The starting design was a 90-residue minibinder set against 5678_t:CDS:1, a protein from Glomeromycetes, of which the sequence shown may be a single domain.

Target: MPLDPEEEKIFHVGEKTKYQFSQVITRYLVKNNLSEAEIANRLGLDKNATAKLLRGYVENFSLDSLIAYVDKLHLPLQQAQSTNADVR

Starting design: MSLEEARRRLEELRRAQEQLPEILSSGSEESRRRLRRNRRLIFEVVLAVIEESIRAGEPLSKEGRELIFAAFELVAELNMMEEELEEAAQ

Folding the sequences together gives this model.
């Protein structure tokens, strides 16, 4: 179903905004020397989803999901057994 | 940065942002630089909120989440203003 021009602009701006927000998160992850595999395990994402997140392909991520990934960052790697899959 | 300081900075940026539509109507490069600077500063607040949660070893509080959503909305408004300026230039 095609969007009218105003709906297309709103969608484009929303996706641009989500992309910019995701870069704050992913830059932090990369700056802290987490490998792609470590990021995948820590966030509970498969390899393809992790690659999309790190490349900025955010179409399939909601803002809520991105914030949920932030919640997975506060746990230390060695203590996060029930809530952090990157230890397992 | 404390969550209280983050809240105060975001409110200052929100107020500065409310003045941008009138300033941007001039089309000056200075007004465009103010838009970009405001967006950058909002993301610095977002990063500070995230870093405090990580430093404290605590999940984001309800207030921290609300600040991040508010920051997202402010950036979306700036991006809409910027999109409209680009349309007018064509």
């Amino acid at each position: 179903m095609p969007l009218d021009p105003e709906e297309e602009k709103i969608f484009h701006v929303g996706e641009k905004t989500k992309y910019q927000f995701s870069q704050v998160i992913t830059r932090y992850l990369v700056k802290n020397n987490l490998s792609e595999a470590e990021i995948a395990n820590r966030l509970g994402l498969d390899k393809n989803a992790t690659a999309k997140l790190l490349r900025g392909y955010v179409e399939n991520f909601s803002l809520d999901s991105l914030i949920a990934y932030v919640d997975k960052l506060h746990l230390p790697l060695q203590q996060a057994q029930s809530t952090n899959a990157d230890v397992r | 940065m404390s969550l209280e300081e983050a809240r105060r900075r975001l409110e200052e940026l929100r107020r500065a942002q409310e003045q941008l539509p009138e300033i941007l109507s001039s089309g000056s490069e200075e007004s465009r630089r103010r838009l970009r600077r405001n967006r950058r500063l909002i993301f610095e607040v977002v990063l500070a909120v995230i870093e405090e949660s990580i430093r404290a070893g605590e999940p984001l509080s309800k207030e921290g989440r609300e600040l991040i959503f508010a920051a997202f909305e402010l950036v979306a408004e700036l991006n809409m203003m910027e999109e409209e300026l680009e349309e007018a230039a064509q």

The binder met the target with its second and third helices and the loop between them, while its first helix made no steady contact. Numbering is separate for each chain. In the middle of the interface, binder F43, V46, L47, I50, I68, F69 and F72 lay against a greasy patch of target helices that included F21, V24, L63, I67 and V70. At one end, binder E82, E84 and E87 paired with target K16 and K9, and N79 hydrogen-bonded to T17 and Q20. At the other, I54 and E51 met target Y28, P59 met H74, and the backbone of L60 hydrogen-bonded to D71.

Everything here, structures and rankings alike, came from a structure prediction model's own judgement of the interface; nothing was tested at the bench. Each mutant was compared with the parent, the best-ranked design at that point.

## L41A + M80L

L41, in helix 2, had no steady target contact. M80, in helix 3, lay against target K9, I10 and V13. Both side chains were replaced by other nonpolar ones.

The mutant ranked worse, so the starting design stayed the parent. L80 kept K9 and V13 but lost I10, and A41 still touched nothing on the target. Leucine's different shape may have filled the M80 site less well, though L41A could have contributed.

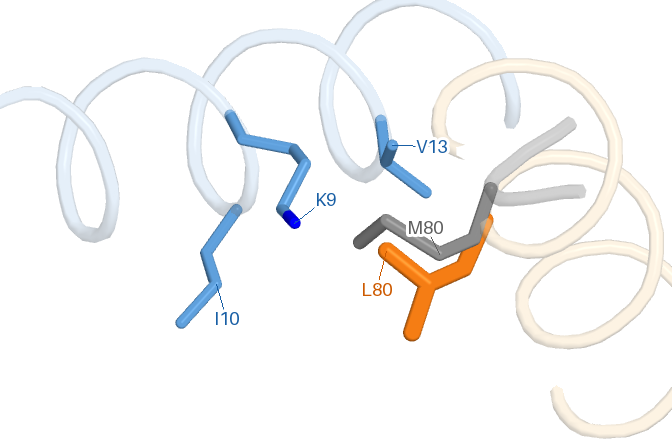
M80L beside target K9, I10 and V13, with the old side chain in gray, the new one in orange and the target's residues in blue. Here and below, any dashes link polar atoms that lie close in one sampled model; the text follows the consensus of the predictions, so the two can differ.

## V46I + I54R

Both positions are in helix 2. V46 rested on target F21, and I54 on Y28 and L73. One substitution added a little nonpolar bulk; the other brought in a long, charged side chain.

The modelled interface deteriorated, and the parent was kept. I46 still met F21, but R54 left Y28 and L73 for N32, with a hydrogen bond, and H74. Contacts by L60, R65 and F69 were also lost. Giving up a nonpolar contact for a polar one is a likely cost, but the pair was not separated.

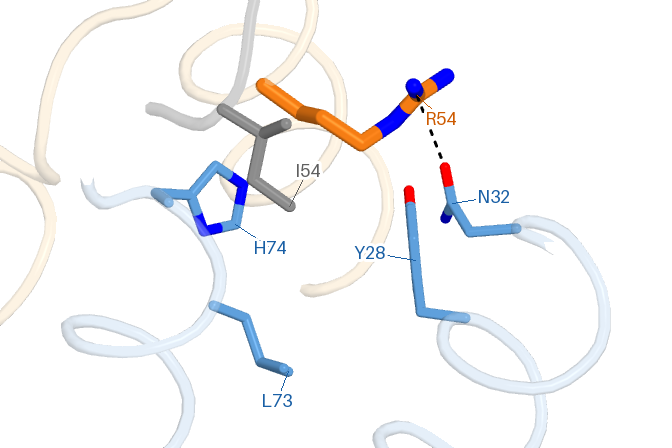
I54R with target Y28, N32, L73 and H74.

## L47V + E51I + E87D

L47 and E51, in helix 2, touched target V24 and Y28 respectively. E87, near the end of helix 3, formed a salt bridge with K9. The last substitution kept the negative charge on a shorter side chain.

This was predicted to destabilize the complex severely, and the parent was unchanged. The model no longer settled on a trustworthy placement, so there were no new contacts to read. With three substitutions together, the cause stays open.

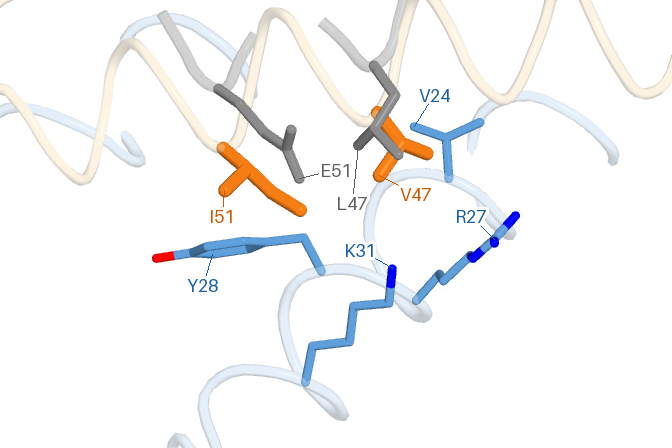
L47V and E51I near target V24, R27, Y28 and K31.

## I68L

I68, in helix 3, sat on target F21 and I67, in the greasy middle of the interface. The substitution exchanged one nonpolar side chain for another of the same size but different branching.

The mutant was a better predicted binder and became the parent. L68 was modelled against I67, and neighbouring F69 gained contact with D64. Since this substitution stood alone, the gain belongs to it; leucine's shape probably suited the patch better.

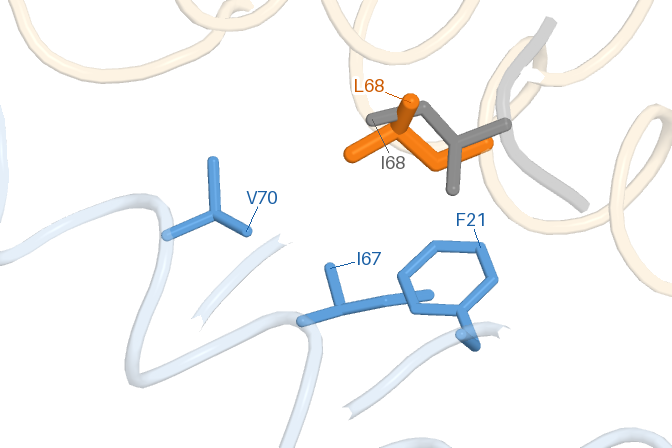
I68L over target F21, I67 and V70.

## E51P

E51, in helix 2, made only a marginal contact with target Y28. Here it was replaced by proline, a residue that fits poorly inside a helix.

Predicted affinity decreased sharply, and the parent stood. P51 had no steady contact; I54 picked up H74 while L60 lost V70. So little contact was at stake at position 51 itself that the likelier cause is a disturbed helix 2, which carries much of the interface.

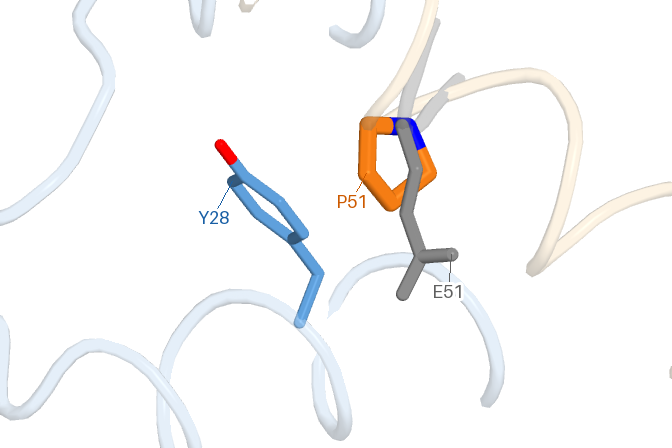
E51P near target Y28.

## E58Q + N79R

E58, in the loop, lay at the edge of target H74. N79, in helix 3, touched K16 and hydrogen-bonded to T17 and Q20. The loop lost a negative charge and helix 3 gained a positive one.

The mutant ranked far worse and was not carried forward. No dependable pose emerged. Arginine is larger than asparagine and shares its positive charge with nearby K16, which may explain much of the drop, though E58Q was not tested apart.

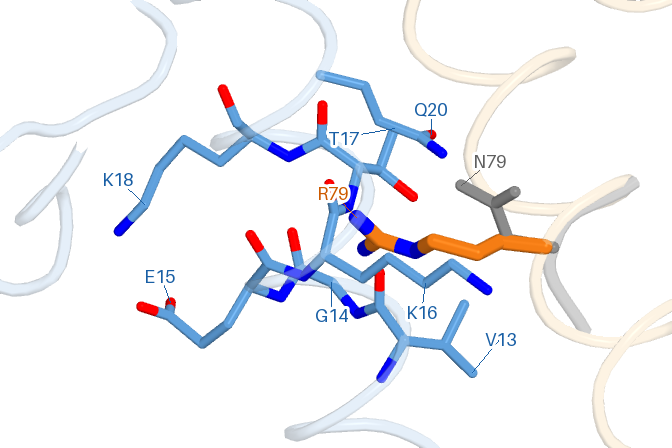
N79R laid onto the parent's pose, with target residues V13 through K18 and Q20.

## F72Q

F72, in helix 3, reached four target residues: T17, K18, F21 and L63. Glutamine replaced its aromatic ring with a polar side chain.

The complex was predicted to be strongly destabilized, so the parent remained. The model gave no placement firm enough to show new contacts. Being a lone substitution, it points straight at F72: a polar side chain is probably a poor replacement for an aromatic one beside F21 and L63.

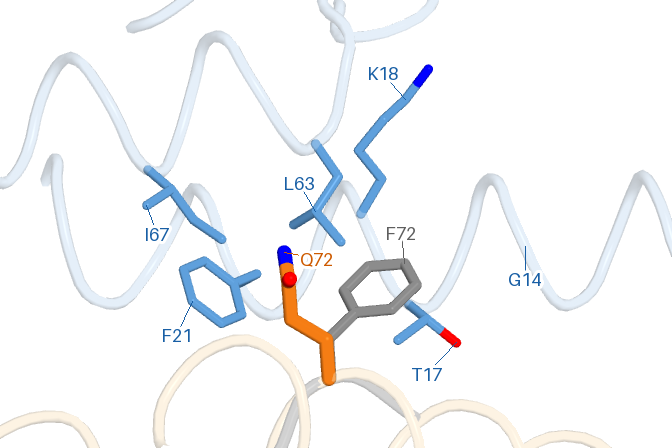
F72Q laid onto the parent's pose, with target G14, T17, K18, F21, L63 and I67.

## I54V + F69R

I54, in helix 2, met target Y28 and L73. F69, in helix 3, met L63, D64 and I67. The first substitution trimmed a nonpolar side chain; the second replaced an aromatic ring with a long, positively charged one.

The modelled interface improved, and this mutant became the parent. V54 kept both contacts. R69 still lay along L63 and I67 and added a salt bridge to D64, although R65 lost its own to D71. The new charge pair is a plausible source of the gain, but the two substitutions were never split.

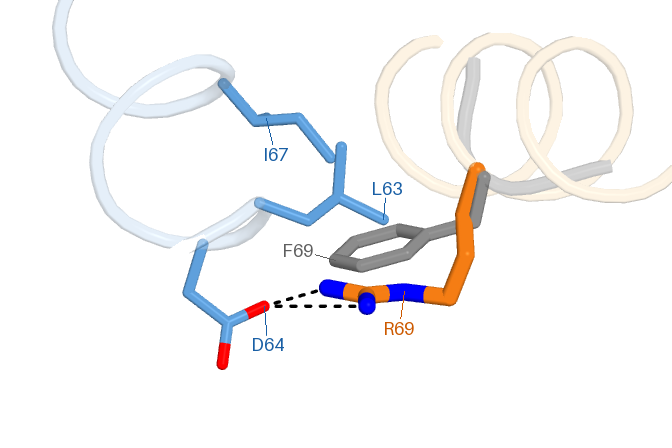
F69R with target L63, D64 and I67.

## L68N

L68, introduced earlier in helix 3, now rested on target F21 and V70. Asparagine put a shorter, polar side chain there.

The result was a poorer predicted binder, and L68 was retained. N68 only grazed V70. I50 gained L73 and R65 gained D71, but V54 lost L73 and L60 lost both V70 and its backbone hydrogen bond to D71. A polar group probably suits this nonpolar patch badly.

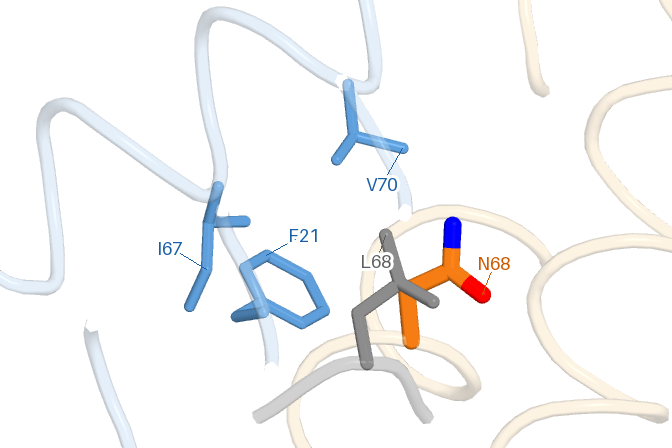
L68N over target F21, I67 and V70.

## L47R + I50M + R65K

In helix 2, L47 touched target V24 and I50 touched V70. In helix 3, R65 lay on I67. The mutant gained a positive charge at 47, a longer, more flexible nonpolar side chain at 50, and a different positive residue at 65.

It ranked better and was carried forward as the parent. M50 now reached V24, Y28, V70 and L73, while K65 kept I67 and formed a salt bridge with D71. R47 hardly met V24. The wider reach of M50 and the charge pair of K65 both fit the gain, but their shares are unknown.

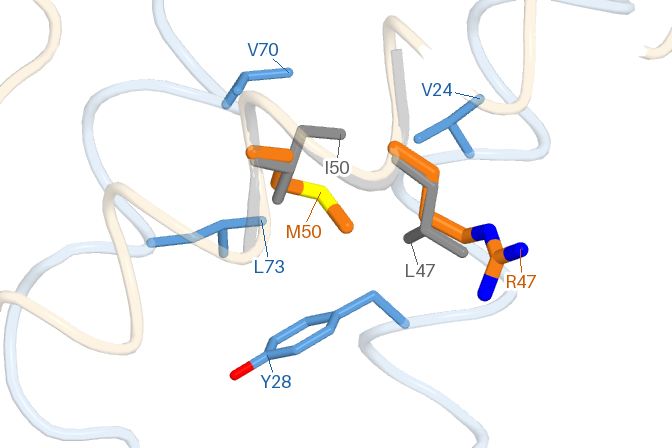
I50M and L47R near target V24, Y28, V70 and L73.

## N79H + M80I + E84W

All three are in helix 3. N79 touched target K16 and hydrogen-bonded to T17 and Q20; M80 covered K9, I10 and V13; E84 formed a salt bridge with K9. The last substitution exchanged an acid for a large aromatic.

Predicted affinity decreased greatly, and the parent held. No reliable pose was left to interpret. Three neighbouring contact residues changed at once, so the blame cannot be divided.

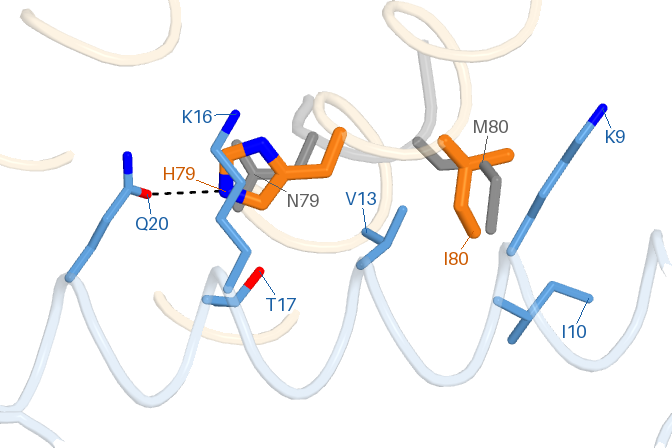
N79H and M80I near target K9, I10, V13, K16, T17 and Q20.

## M50F + F72L

M50, in helix 2, spanned target V24, Y28, V70 and L73. F72, in helix 3, met T17, K18, F21 and L63. An aromatic ring was added at one position and removed at the other.

The mutant ranked worse, leaving the parent in place. F50 lost V24; L72 lost T17 and K18 but gained I67. V46 also let go of V24, and L60 of D71. Leucine's smaller size may account for the shorter reach at 72, but the loss cannot be pinned on either substitution.

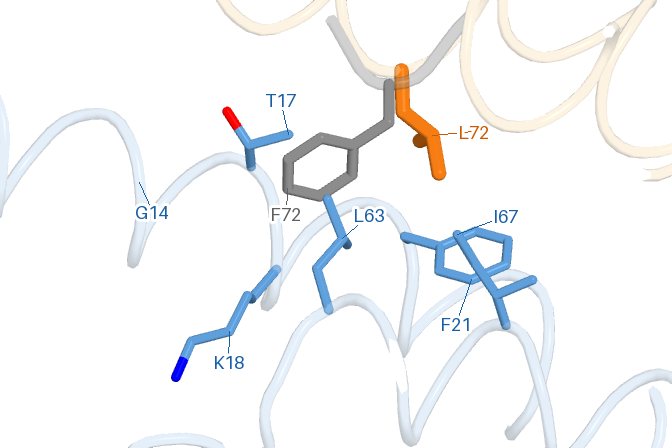
F72L with target G14, T17, K18, F21, L63 and I67.

## G57L + R69Y

G57, in the loop, just brushed target H74. R69, in helix 3, held its salt bridge with D64 and lay on I67. Leucine added bulk to the loop, and tyrosine removed the positive charge.

The modelled interface deteriorated badly, so the parent was kept. The binder sat differently: L57 landed on K9 and I10, and Y69 on V24, R27 and Y28. Loss of the charge pair with D64 may have mattered, as may the bulk at 57.

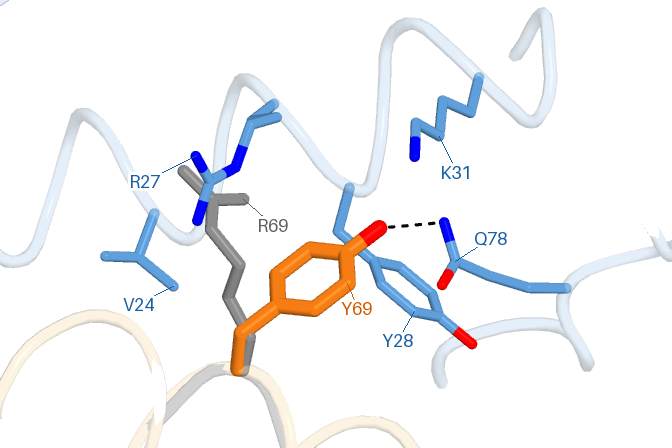
R69Y in the new pose, with the old binder laid over it, near target V24, R27, Y28, K31 and Q78.

## E83L

E83, in helix 3, lay against target K9 and V13. Leucine replaced its negative charge with a nonpolar side chain.

The ranking was essentially level with the parent, which was retained. L83 kept K9 but not V13, and neighbouring E84 lost its salt bridge with K9. The salt bridge between E87 and K9 remained, which may have cushioned the change.

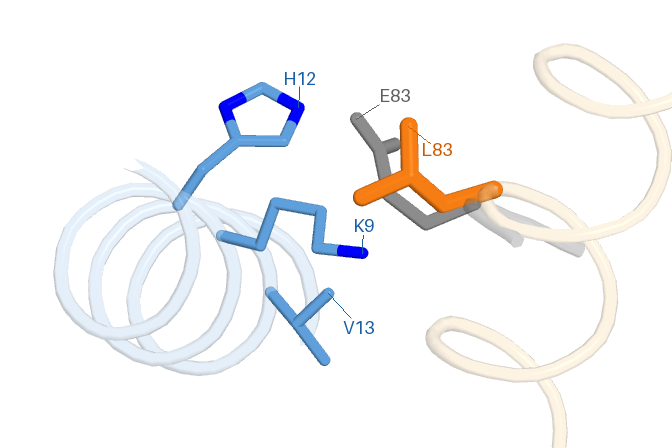
E83L near target K9, H12 and V13.

## F43E

F43, in helix 2, lay over target Q20, F21 and V24. Glutamate substituted a negative charge for its aromatic ring.

This was a poorer predicted binder, and F43 stayed. E43 made only slight contact with Q20, and E83 lost V13. Placing a charge where an aromatic side chain had covered F21 and V24 is the likely problem.

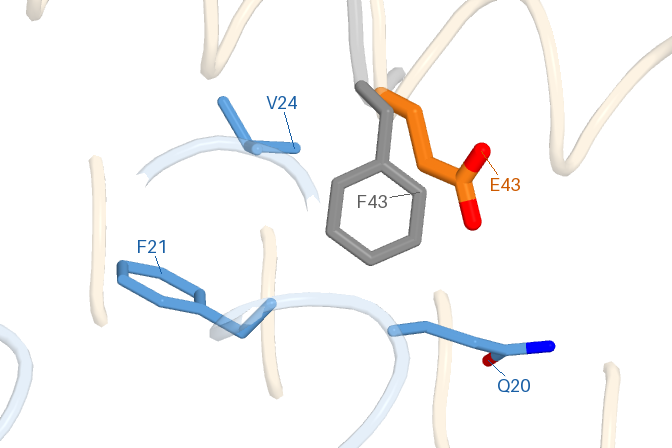
F43E over target Q20, F21 and V24.

## R47I + A76V

R47, in helix 2, scarcely reached target V24. A76, in helix 3, rested on T17. Both substitutions introduced a branched nonpolar side chain.

The mutant ranked worse than the parent, which did not change. Yet I47 made a fuller contact with V24, and V76 still met T17. The contacts therefore do not explain the result.

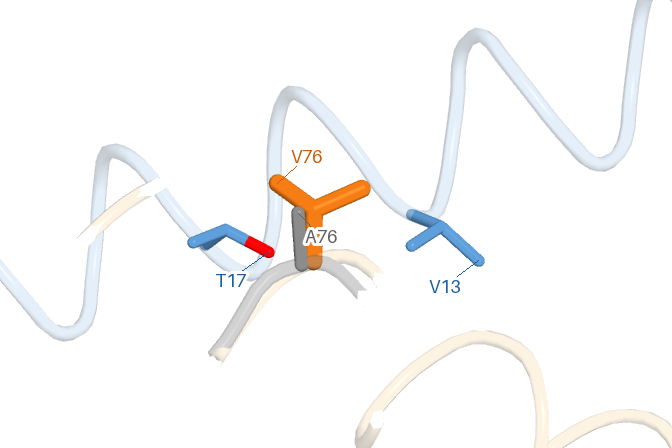
A76V near target V13 and T17.

## M50F + A76F + E87D

M50, in helix 2, spanned target V24, Y28, V70 and L73. In helix 3, A76 met T17 and E87 formed a salt bridge with K9. Two positions received aromatic rings; the third kept its charge on a shorter side chain.

The complex was predicted to be less stable, and the parent was kept. F50 retained all four contacts and D87 its salt bridge, but F76 moved from T17 to V13 and G14. V75 gained F21, while L60 lost D71. Phenylalanine's bulk at 76 is one possible cause, not an isolated one.

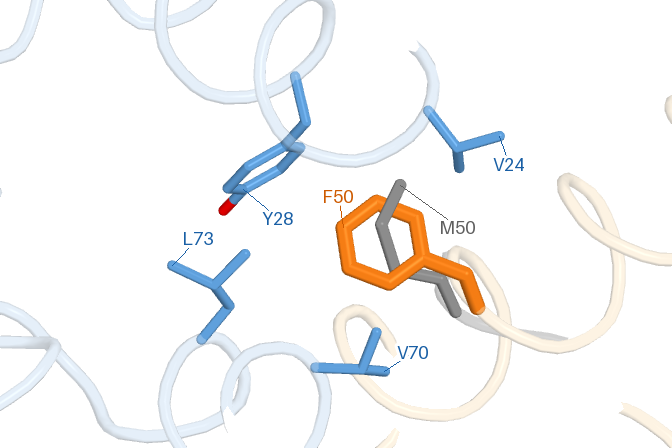
M50F with target V24, Y28, V70 and L73.

## The best design

The best-ranked design was the L47R + I50M + R65K mutant, which also carried I68L, I54V and F69R. It ranked far better than the starting design, with a confidently predicted interface.

Final design: MSLEEARRRLEELRRAQEQLPEILSSGSEESRRRLRRNRRLIFEVVRAVMEESVRAGEPLSKEGKELLRAAFELVAELNMMEEELEEAAQ

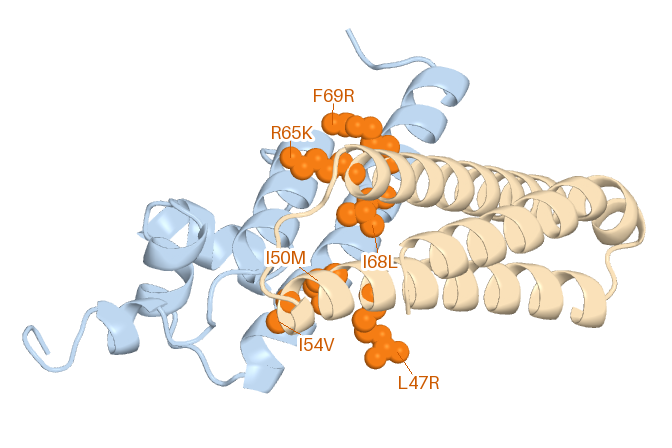
The whole final complex, with the target in pale blue, the binder in pale orange and the side chains that differ from the start as orange spheres.

## What this target wants from a binder

The predictions favored a nonpolar core between two charged edges. Around target F21, V24, L63, I67 and V70, the clearest evidence was for an aromatic at 43, leucine at 68 and phenylalanine at 72, since a polar or charged replacement alone hurt at each. Position 72 was the most sensitive of the three. Methionine at 50 and valine at 54 belonged to improving mutants and covered Y28 and L73, but neither was tested alone. Phenylalanine at 50 appeared only in mutants that ranked worse.

Near target D64 and D71, positive side chains at 69 and 65 looked favorable, again without isolated proof. Near K9 and K16, the acids at 82, 84 and 87 supplied matching charge, although E83L showed that not every acid there was essential.

N79 is best kept: both mutants that replaced it fell far, though always in company. The same caution covers M80, small A76 and loop G57. Proline at 51 is the clearest thing to avoid, because on its own it brought a large predicted loss.